Student: The target is the cell division protein ZapA from a Gemmatimonadota bacterium. Its site is a mostly helical surface with a short loop, mixing charged and hydrophobic residues.

Target sequence: MSESSGGSRKAIQVRIAGETYTLRTDADEEYARRCAALVDERMREIGGETGLDAKKTAILAALALSDELFRQEARTRARATVLAGRIENALTE

Starting nanobody: QVQLVESGGGLVQAGDSLRLACAASGITGSISTMGWFRQAPGKEREYIARILWDLGIAYYADSVKGRYTISRDNAKNTAYLQMNSLKPEDTANYYCAARVRPNTPGDYRSEQYWGQGTQVTVSS

Predicted complex (target, then binder):
């Protein structure tokens, strides 16, 4: 039952879209807070000043974050291709 | 400096359509969302429609759902609001709003900008 190697669960309180949540996590606390802060920022960008219900706002925020993830994956792939080409050129005369 | 310029307002009769445009300039970061709000004399500003810029996903206030359509042209940094089946209660000053993220590494915050407004008057 013991689980993780040295990490213990902590109760971390974060605010997301004006509500307080308790996260019970053995992950790095600063990292967990960064995740919560990003979700909060996207929900504010989408639902701020609109009266949109929280569920719809959260779903739109998740869609936006998914798009950001896939765009970042594409940029990373493109950068790797360019770097591979530069390395290949440097290895030839 | 970010500037938002609305156009397309005017005087129309009930049942008519109008198309508003909002052109953004001076963008040094990236647009997160663009949208439209309206304010009738003596009333609070009211949200109408907003669009997630990259995905093009639009969402609307209940009061205009089914009658208005928001869209955008990424290349021109321009949002459009097609307003159909206009009613006298749609009479208001219509404001464009944009949230823009700066190009600061690690900073995902956005800032809100407003246009000067364009008047729409719907007579019965």
């Amino acid at each position: 039952m013991s689980e993780s190697s040295g990490g213990s669960r902590k109760a971390i309180q974060v605010r997301i879209a004006g509500e307080t949540y308790t996260l019970r996590t053995d992950a790095d606390e600063e990292y967990a807070r960064r995740c919560a802060a990003l979700v909060d920022e996207r929900m504010r960008e989408i639902g701020g000043e609109t009266g949109l219900d929280a569920k719809k706002t959260a779903i739109l925020a998740a869609l936006a974050l998914s798009d950001e993830l896939f765009r970042q994956e594409a940029r990373t792939r493109a950068r790797a291709t360019v770097l591979a080409g530069r390395i290949e050129n440097a290895l030839t005369e | 400096q970010v500037q938002l310029v609305e156009s397309g307002g005017g005087l129309v009769q009930a049942g008519d359509s109008l198309r508003l445009a909002c052109a953004a300039s001076g963008i040094t970061g990236s647009i997160s969302t663009m949208g439209w709000f309206r304010q009738a004399p003596g009333k609070e500003r009211e949200y109408i429609a907003r669009i997630l810029w990259d995905l093009g996903i639009a969402y609307y206030a209940d009061s205009v759902k089914g009658r208005y359509t928001i869209s955008r042209d990424n290349a021109k940094n321009t949002a459009y609001l097609q307003m159909n089946s206009l009613k006298p209660e749609d009479t208001a000053n219509y404001y464009c709003a944009a949230r823009v993220r700066p190009n600061t590494p690690g900073d995902y915050r956005s800032e809100q900008y407003w246009g000067q407004g364009t008047q729409v008057t719907v007579s019965s």

How should I read each step?

Tutor: All structures and outcomes here are computed predictions, untested by experiment. Each swap is made on the template, the best design so far, and compared with it. Numbering runs sequentially along each chain, without an antibody scheme.

Student: Is L55H beneficial, detrimental or neutral?

Tutor: Strongly detrimental, as predicted. In the binder's CDR2 loop, Leu55 rests against the target's Leu63 and Asp67. Histidine leaves the binder without a reliable placement, perhaps because its polar ring suits that leucine poorly.

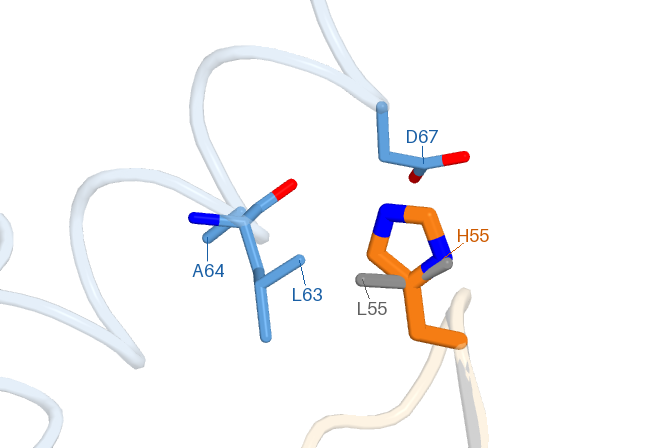
L55H overlaid on the earlier pose near target Leu63 and Asp67, with the old side chain gray, the new one orange and target residues blue. The close-ups each come from a single predicted structure, whose polar contacts are dashed; the text follows the consensus of the predictions, so the two can differ.

Student: Would ordering R101E give me a better binder?

Tutor: No, a far worse one is predicted. Arg101 in CDR3 forms salt bridges with target Glu45 and Glu68, despite lying near target Arg42. Glutamate probably repels those acids, and no trustworthy pose emerges.

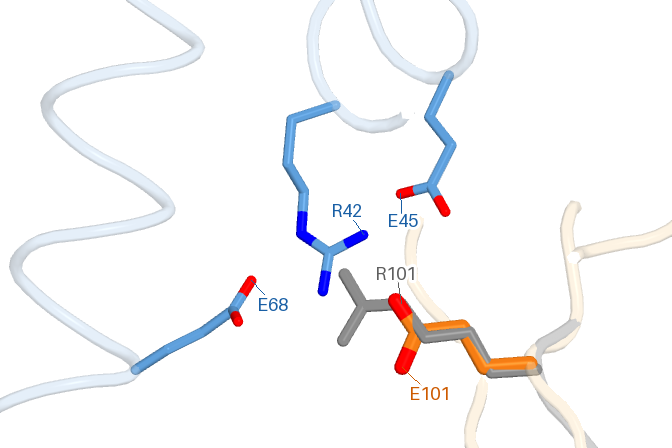
R101E overlaid on the earlier pose, beside target Arg42, Glu45 and Glu68.

Student: Would you expect L55W to loosen the hold?

Tutor: No, the predicted hold is about unchanged. Tryptophan keeps the contacts with target Leu63 and Asp67 and hydrogen-bonds to Leu63's backbone, while binder Ile57 reaches target Leu60. These additions bring no clear benefit, so leucine stays.

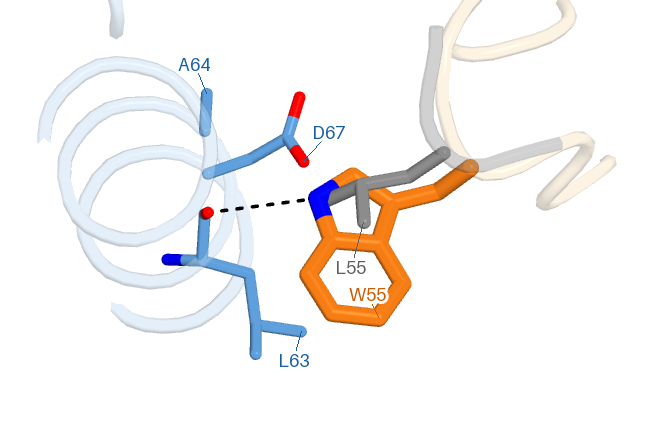
L55W beside target Leu63, Ala64 and Asp67.

Student: Where does S110K land relative to the template?

Tutor: Below it, in the prediction. Ser110 in CDR3 hydrogen-bonds to target Glu45 and, through its backbone, Glu41. Lysine only grazes them despite its complementary charge, perhaps being too long. Hydrogen bonds from binder Arg50 to target Gly48 and binder Tyr108 to target Arg42 also go.

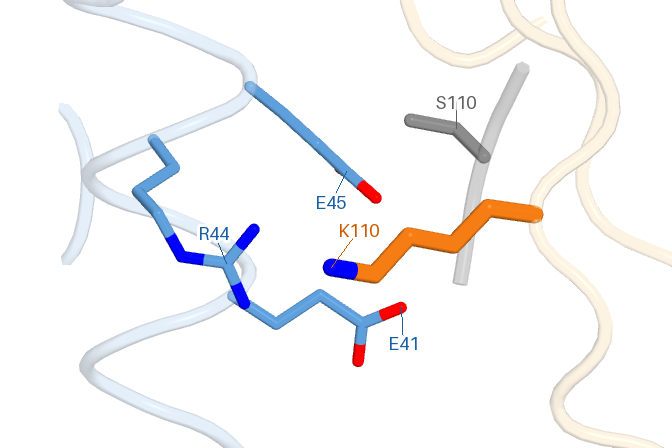
S110K near target Glu41, Arg44 and Glu45.

Student: Which label fits S110G: beneficial, detrimental or neutral?

Tutor: Neutral, by prediction. Glycine's backbone hydrogen-bonds to target Glu41 and Glu45, suggesting that the serine hydroxyl is dispensable. The template keeps serine.

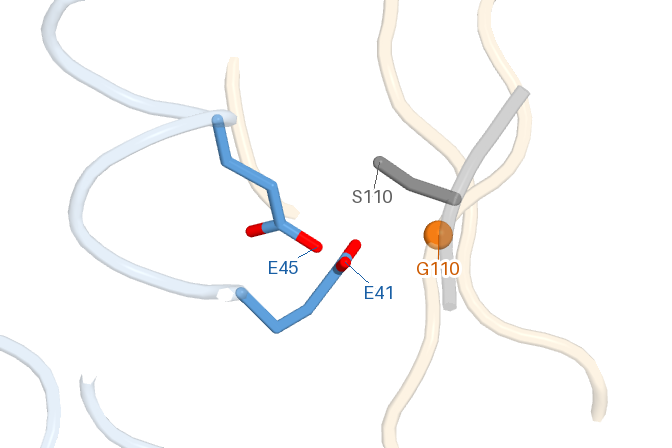
S110G beside target Glu41 and Glu45.

Student: Would Y108F give me a better binder than I have now?

Tutor: Yes, a better one is predicted. Tyr108 in CDR3 touches target Leu38, and its backbone hydrogen-bonds to target Arg42. Phenylalanine keeps both and adds target Ala37 and Glu41, so losing the hydroxyl may let the ring settle against the helix. Phe108 joins the template.

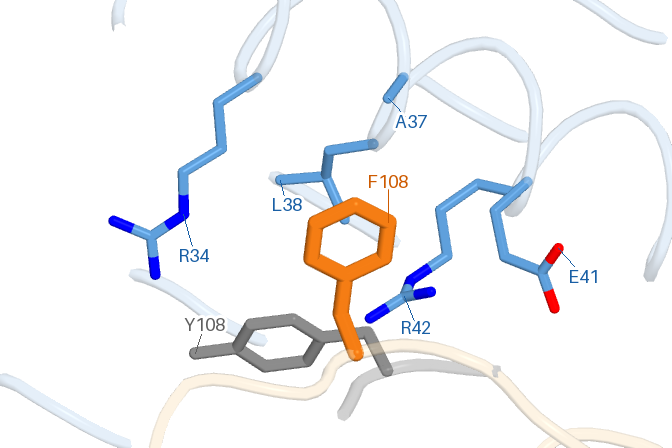
Y108F among target Ala37, Leu38, Glu41 and Arg42.

Student: Should L55Q loosen the grip?

Tutor: Yes, the expected grip is much weaker. Leucine's fit against target Leu63 and Asp67 gives way to an uncertain pose. As with histidine, a polar side chain seems a poor substitute.

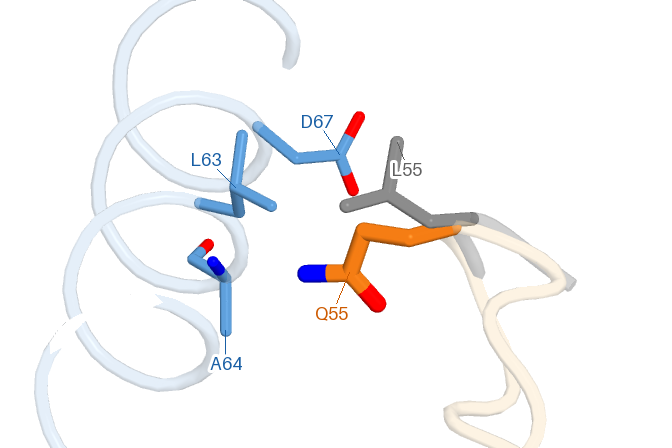
L55Q overlaid on the earlier pose, near target Leu63, Ala64 and Asp67.

Student: Where does R101L fall against the template?

Tutor: Far below it, as modelled. Leucine touches target Glu68 but loses arginine's salt bridges and its contact with target Arg42. The pose shifts, and binder Ser32, Arg50 and Leu52 lose contacts. New ones, including a salt bridge from binder Arg99 to target Glu45, apparently cannot compensate.

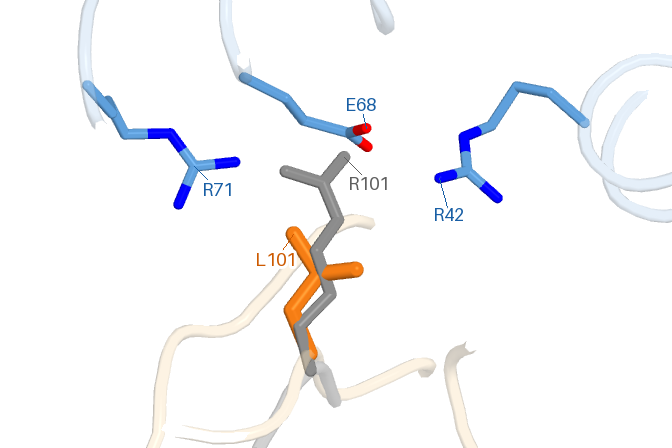
R101L near target Arg42, Glu68 and Arg71, with the old binder overlaid on the new pose.

Student: How would you label R101I?

Tutor: Detrimental, in the prediction. Isoleucine also touches target Glu68 without salt bridges, and hydrogen bonds from binder Ser32 to target Glu45 and binder Arg50 to target Gly48 disappear. Hydrophobic contact seems unable to replace the charge pairing.

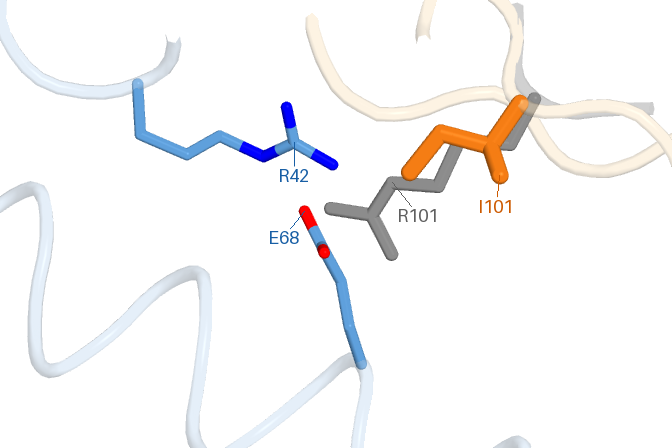
R101I near target Arg42 and Glu68, with the old binder overlaid on the new pose.

Student: Would ordering R99Y get me a better binder?

Tutor: Yes, the prediction is a better binder. Arg99 in CDR3 touches target Glu45 but sits near the positive target Arg44. Tyrosine lies against both, plausibly relieving repulsion. Binder Thr33 gains a hydrogen bond to Glu45's backbone, and both it and binder Arg50 now nestle against target Ile46. Tyr99 is carried forward.

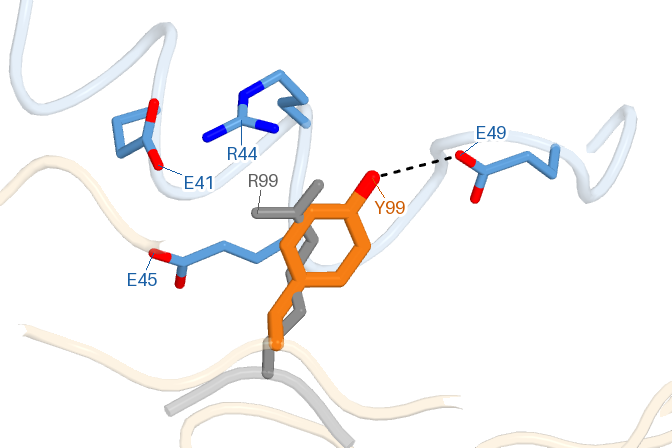
R99Y beside target Arg44, Glu45 and Glu49.

Student: Would you expect L52M to loosen the hold?

Tutor: No, it is predicted to tighten it. The binder's Leu52, in CDR2, contacts target Ile46 and Ala64. Methionine keeps those and adds target Leu60, probably because its longer, flexible chain spans more of this hydrophobic patch. Met52 enters the template.

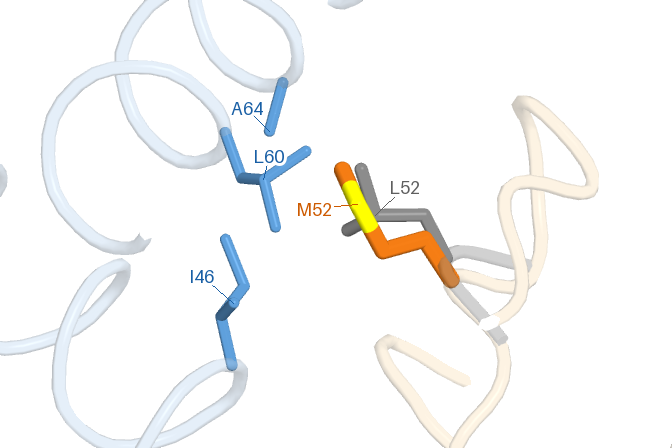
L52M among target Ile46, Leu60 and Ala64.

Student: Where does S110K land on this template?

Tutor: Far below it, as computed. Ser110 now hydrogen-bonds through its backbone to target Arg44 as well as Glu41, and still bonds to target Glu45. Lysine yields no dependable pose, perhaps because this close approach leaves it little room.

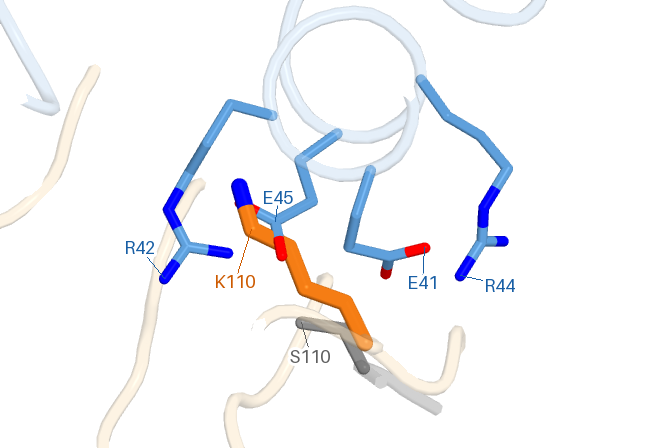
S110K overlaid on the earlier pose, near target Glu41, Arg44 and Glu45.

Student: Is S110Y beneficial, detrimental or neutral?

Tutor: It is predicted to be severely detrimental. Tyrosine trades serine's partners for hydrogen bonds to target Arg42 and Glu68. The binder shifts, and its Ser32 and Thr33 in CDR1 lose their bonds to target Glu45. The new bonds seem to come at the expense of the existing fit.

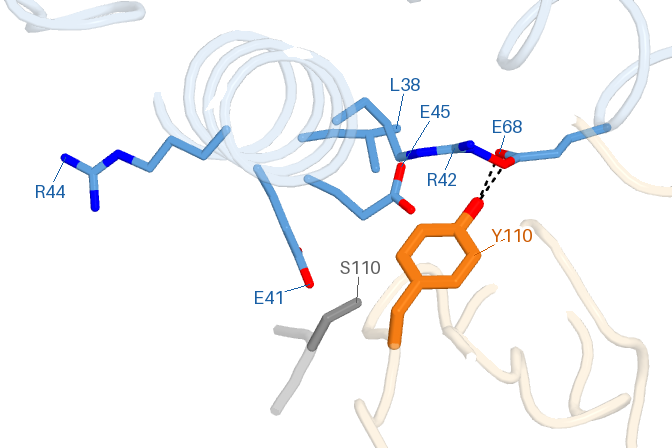
S110Y among target Glu41, Arg42, Glu45 and Glu68.

Student: Would S110M be a better binder to order?

Tutor: No, expect a far worse one. Methionine leans on target Arg42 and makes none of serine's hydrogen bonds. Although binder Met52 gains target Leu63, binder Thr33 loses target Glu45 and Ile46. Size again looks like the trouble.

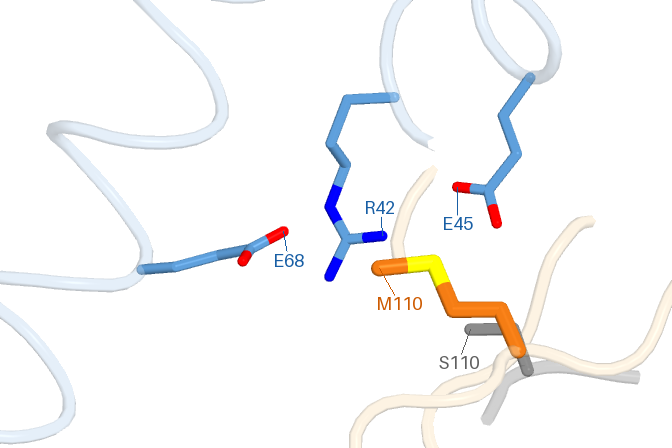
S110M near target Arg42, Glu45 and Glu68, with the old binder overlaid on the new pose.

Student: Does S110W loosen the hold?

Tutor: Yes, the modelled hold loosens greatly. Tryptophan still touches target Glu45, but without serine's hydrogen bonds. Binder Tyr47 and Phe108 gain contacts while Ser32 and Thr33 lose some, suggesting that bulk here disturbs CDR1 too.

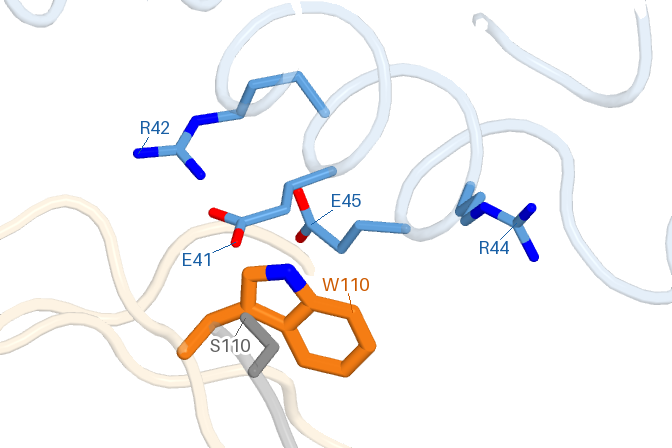
S110W beside target Glu41, Arg42, Arg44 and Glu45.

Student: Where does I57N stand relative to the template?

Tutor: Far below it, by prediction. Ile57 in CDR2 sits against target Leu60, and with asparagine the binder cannot be placed with confidence. An amide presumably makes poor cover for that hydrophobic surface.

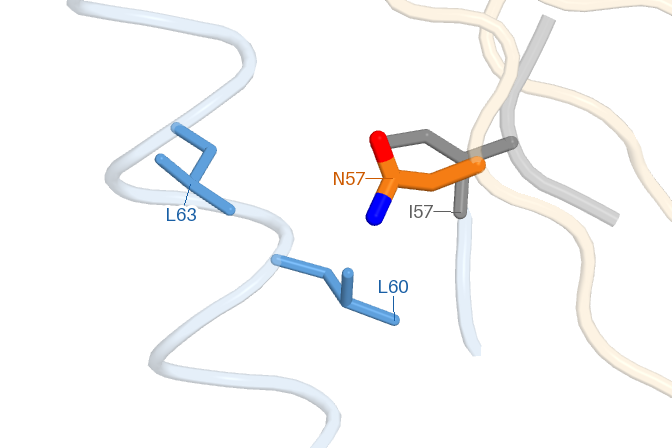
I57N near target Leu60 and Leu63.

Student: And which label does L55Y get?

Tutor: Strongly detrimental, as modelled. Like leucine, tyrosine contacts target Leu63 and Asp67. Binder Asp54 gains a backbone hydrogen bond to target Arg71, while binder Arg109 loses its salt bridge to target Glu41. These contacts don't readily explain so large a drop, and neither does size, since tryptophan is tolerated on the starting design.

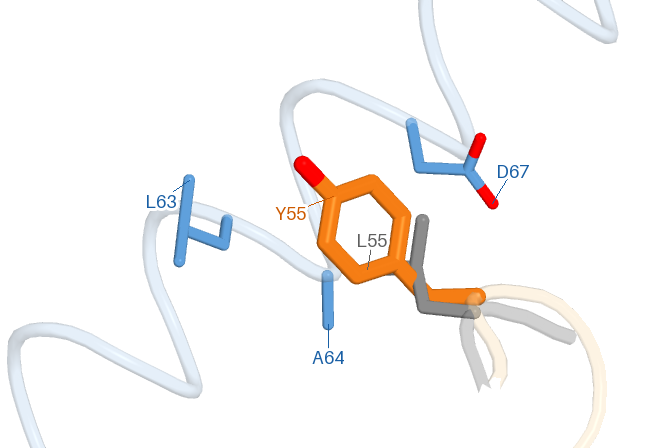
L55Y beside target Leu63, Ala64 and Asp67.

Student: Which design is best overall?

Tutor: The one carrying Y108F, R99Y and L52M. It is predicted to be far better than the start, with a confidently modelled interface.

Its sequence: QVQLVESGGGLVQAGDSLRLACAASGITGSISTMGWFRQAPGKEREYIARIMWDLGIAYYADSVKGRYTISRDNAKNTAYLQMNSLKPEDTANYYCAAYVRPNTPGDFRSEQYWGQGTQVTVSS

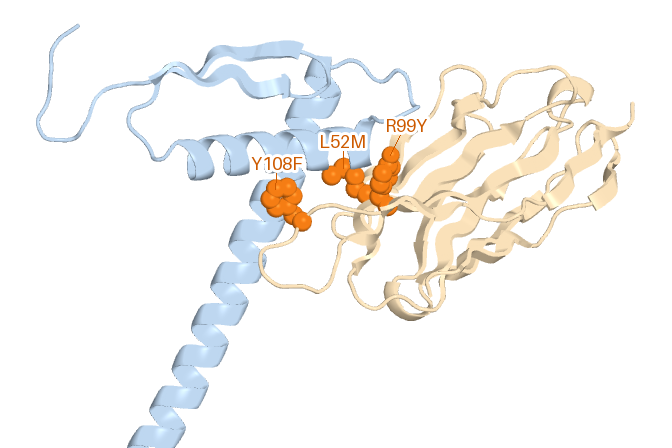
The whole final complex, with the target pale blue, the binder pale orange and the side chains changed by L52M, R99Y and Y108F as orange spheres.

Student: So what does this target want from a binder?

Tutor: The predictions favor hydrophobic cover from CDR2 over target Ile46, Leu60, Leu63 and Ala64, supplied by binder Met52, Leu55 and Ile57. They disfavor histidine, glutamine and tyrosine at 55 and asparagine at 57, while tryptophan at 55 merely breaks even.

In CDR3 they favor the positive Arg101 for target Glu45 and Glu68, the uncharged Tyr99 beside target Arg44, and the nonpolar ring of Phe108 against target Ala37 and Leu38. Binder Ser32, Thr33, Arg50 and Tyr59 add hydrogen bonds around target Glu45 and Ile46, though no swap tests them.

Position 110 fares best when small, as serine or glycine, apparently so that its backbone can approach the target helix. The predictions argue against bulk there, even with an attractive charge, and against giving up the salt bridges at 101 for an acidic or aliphatic side chain.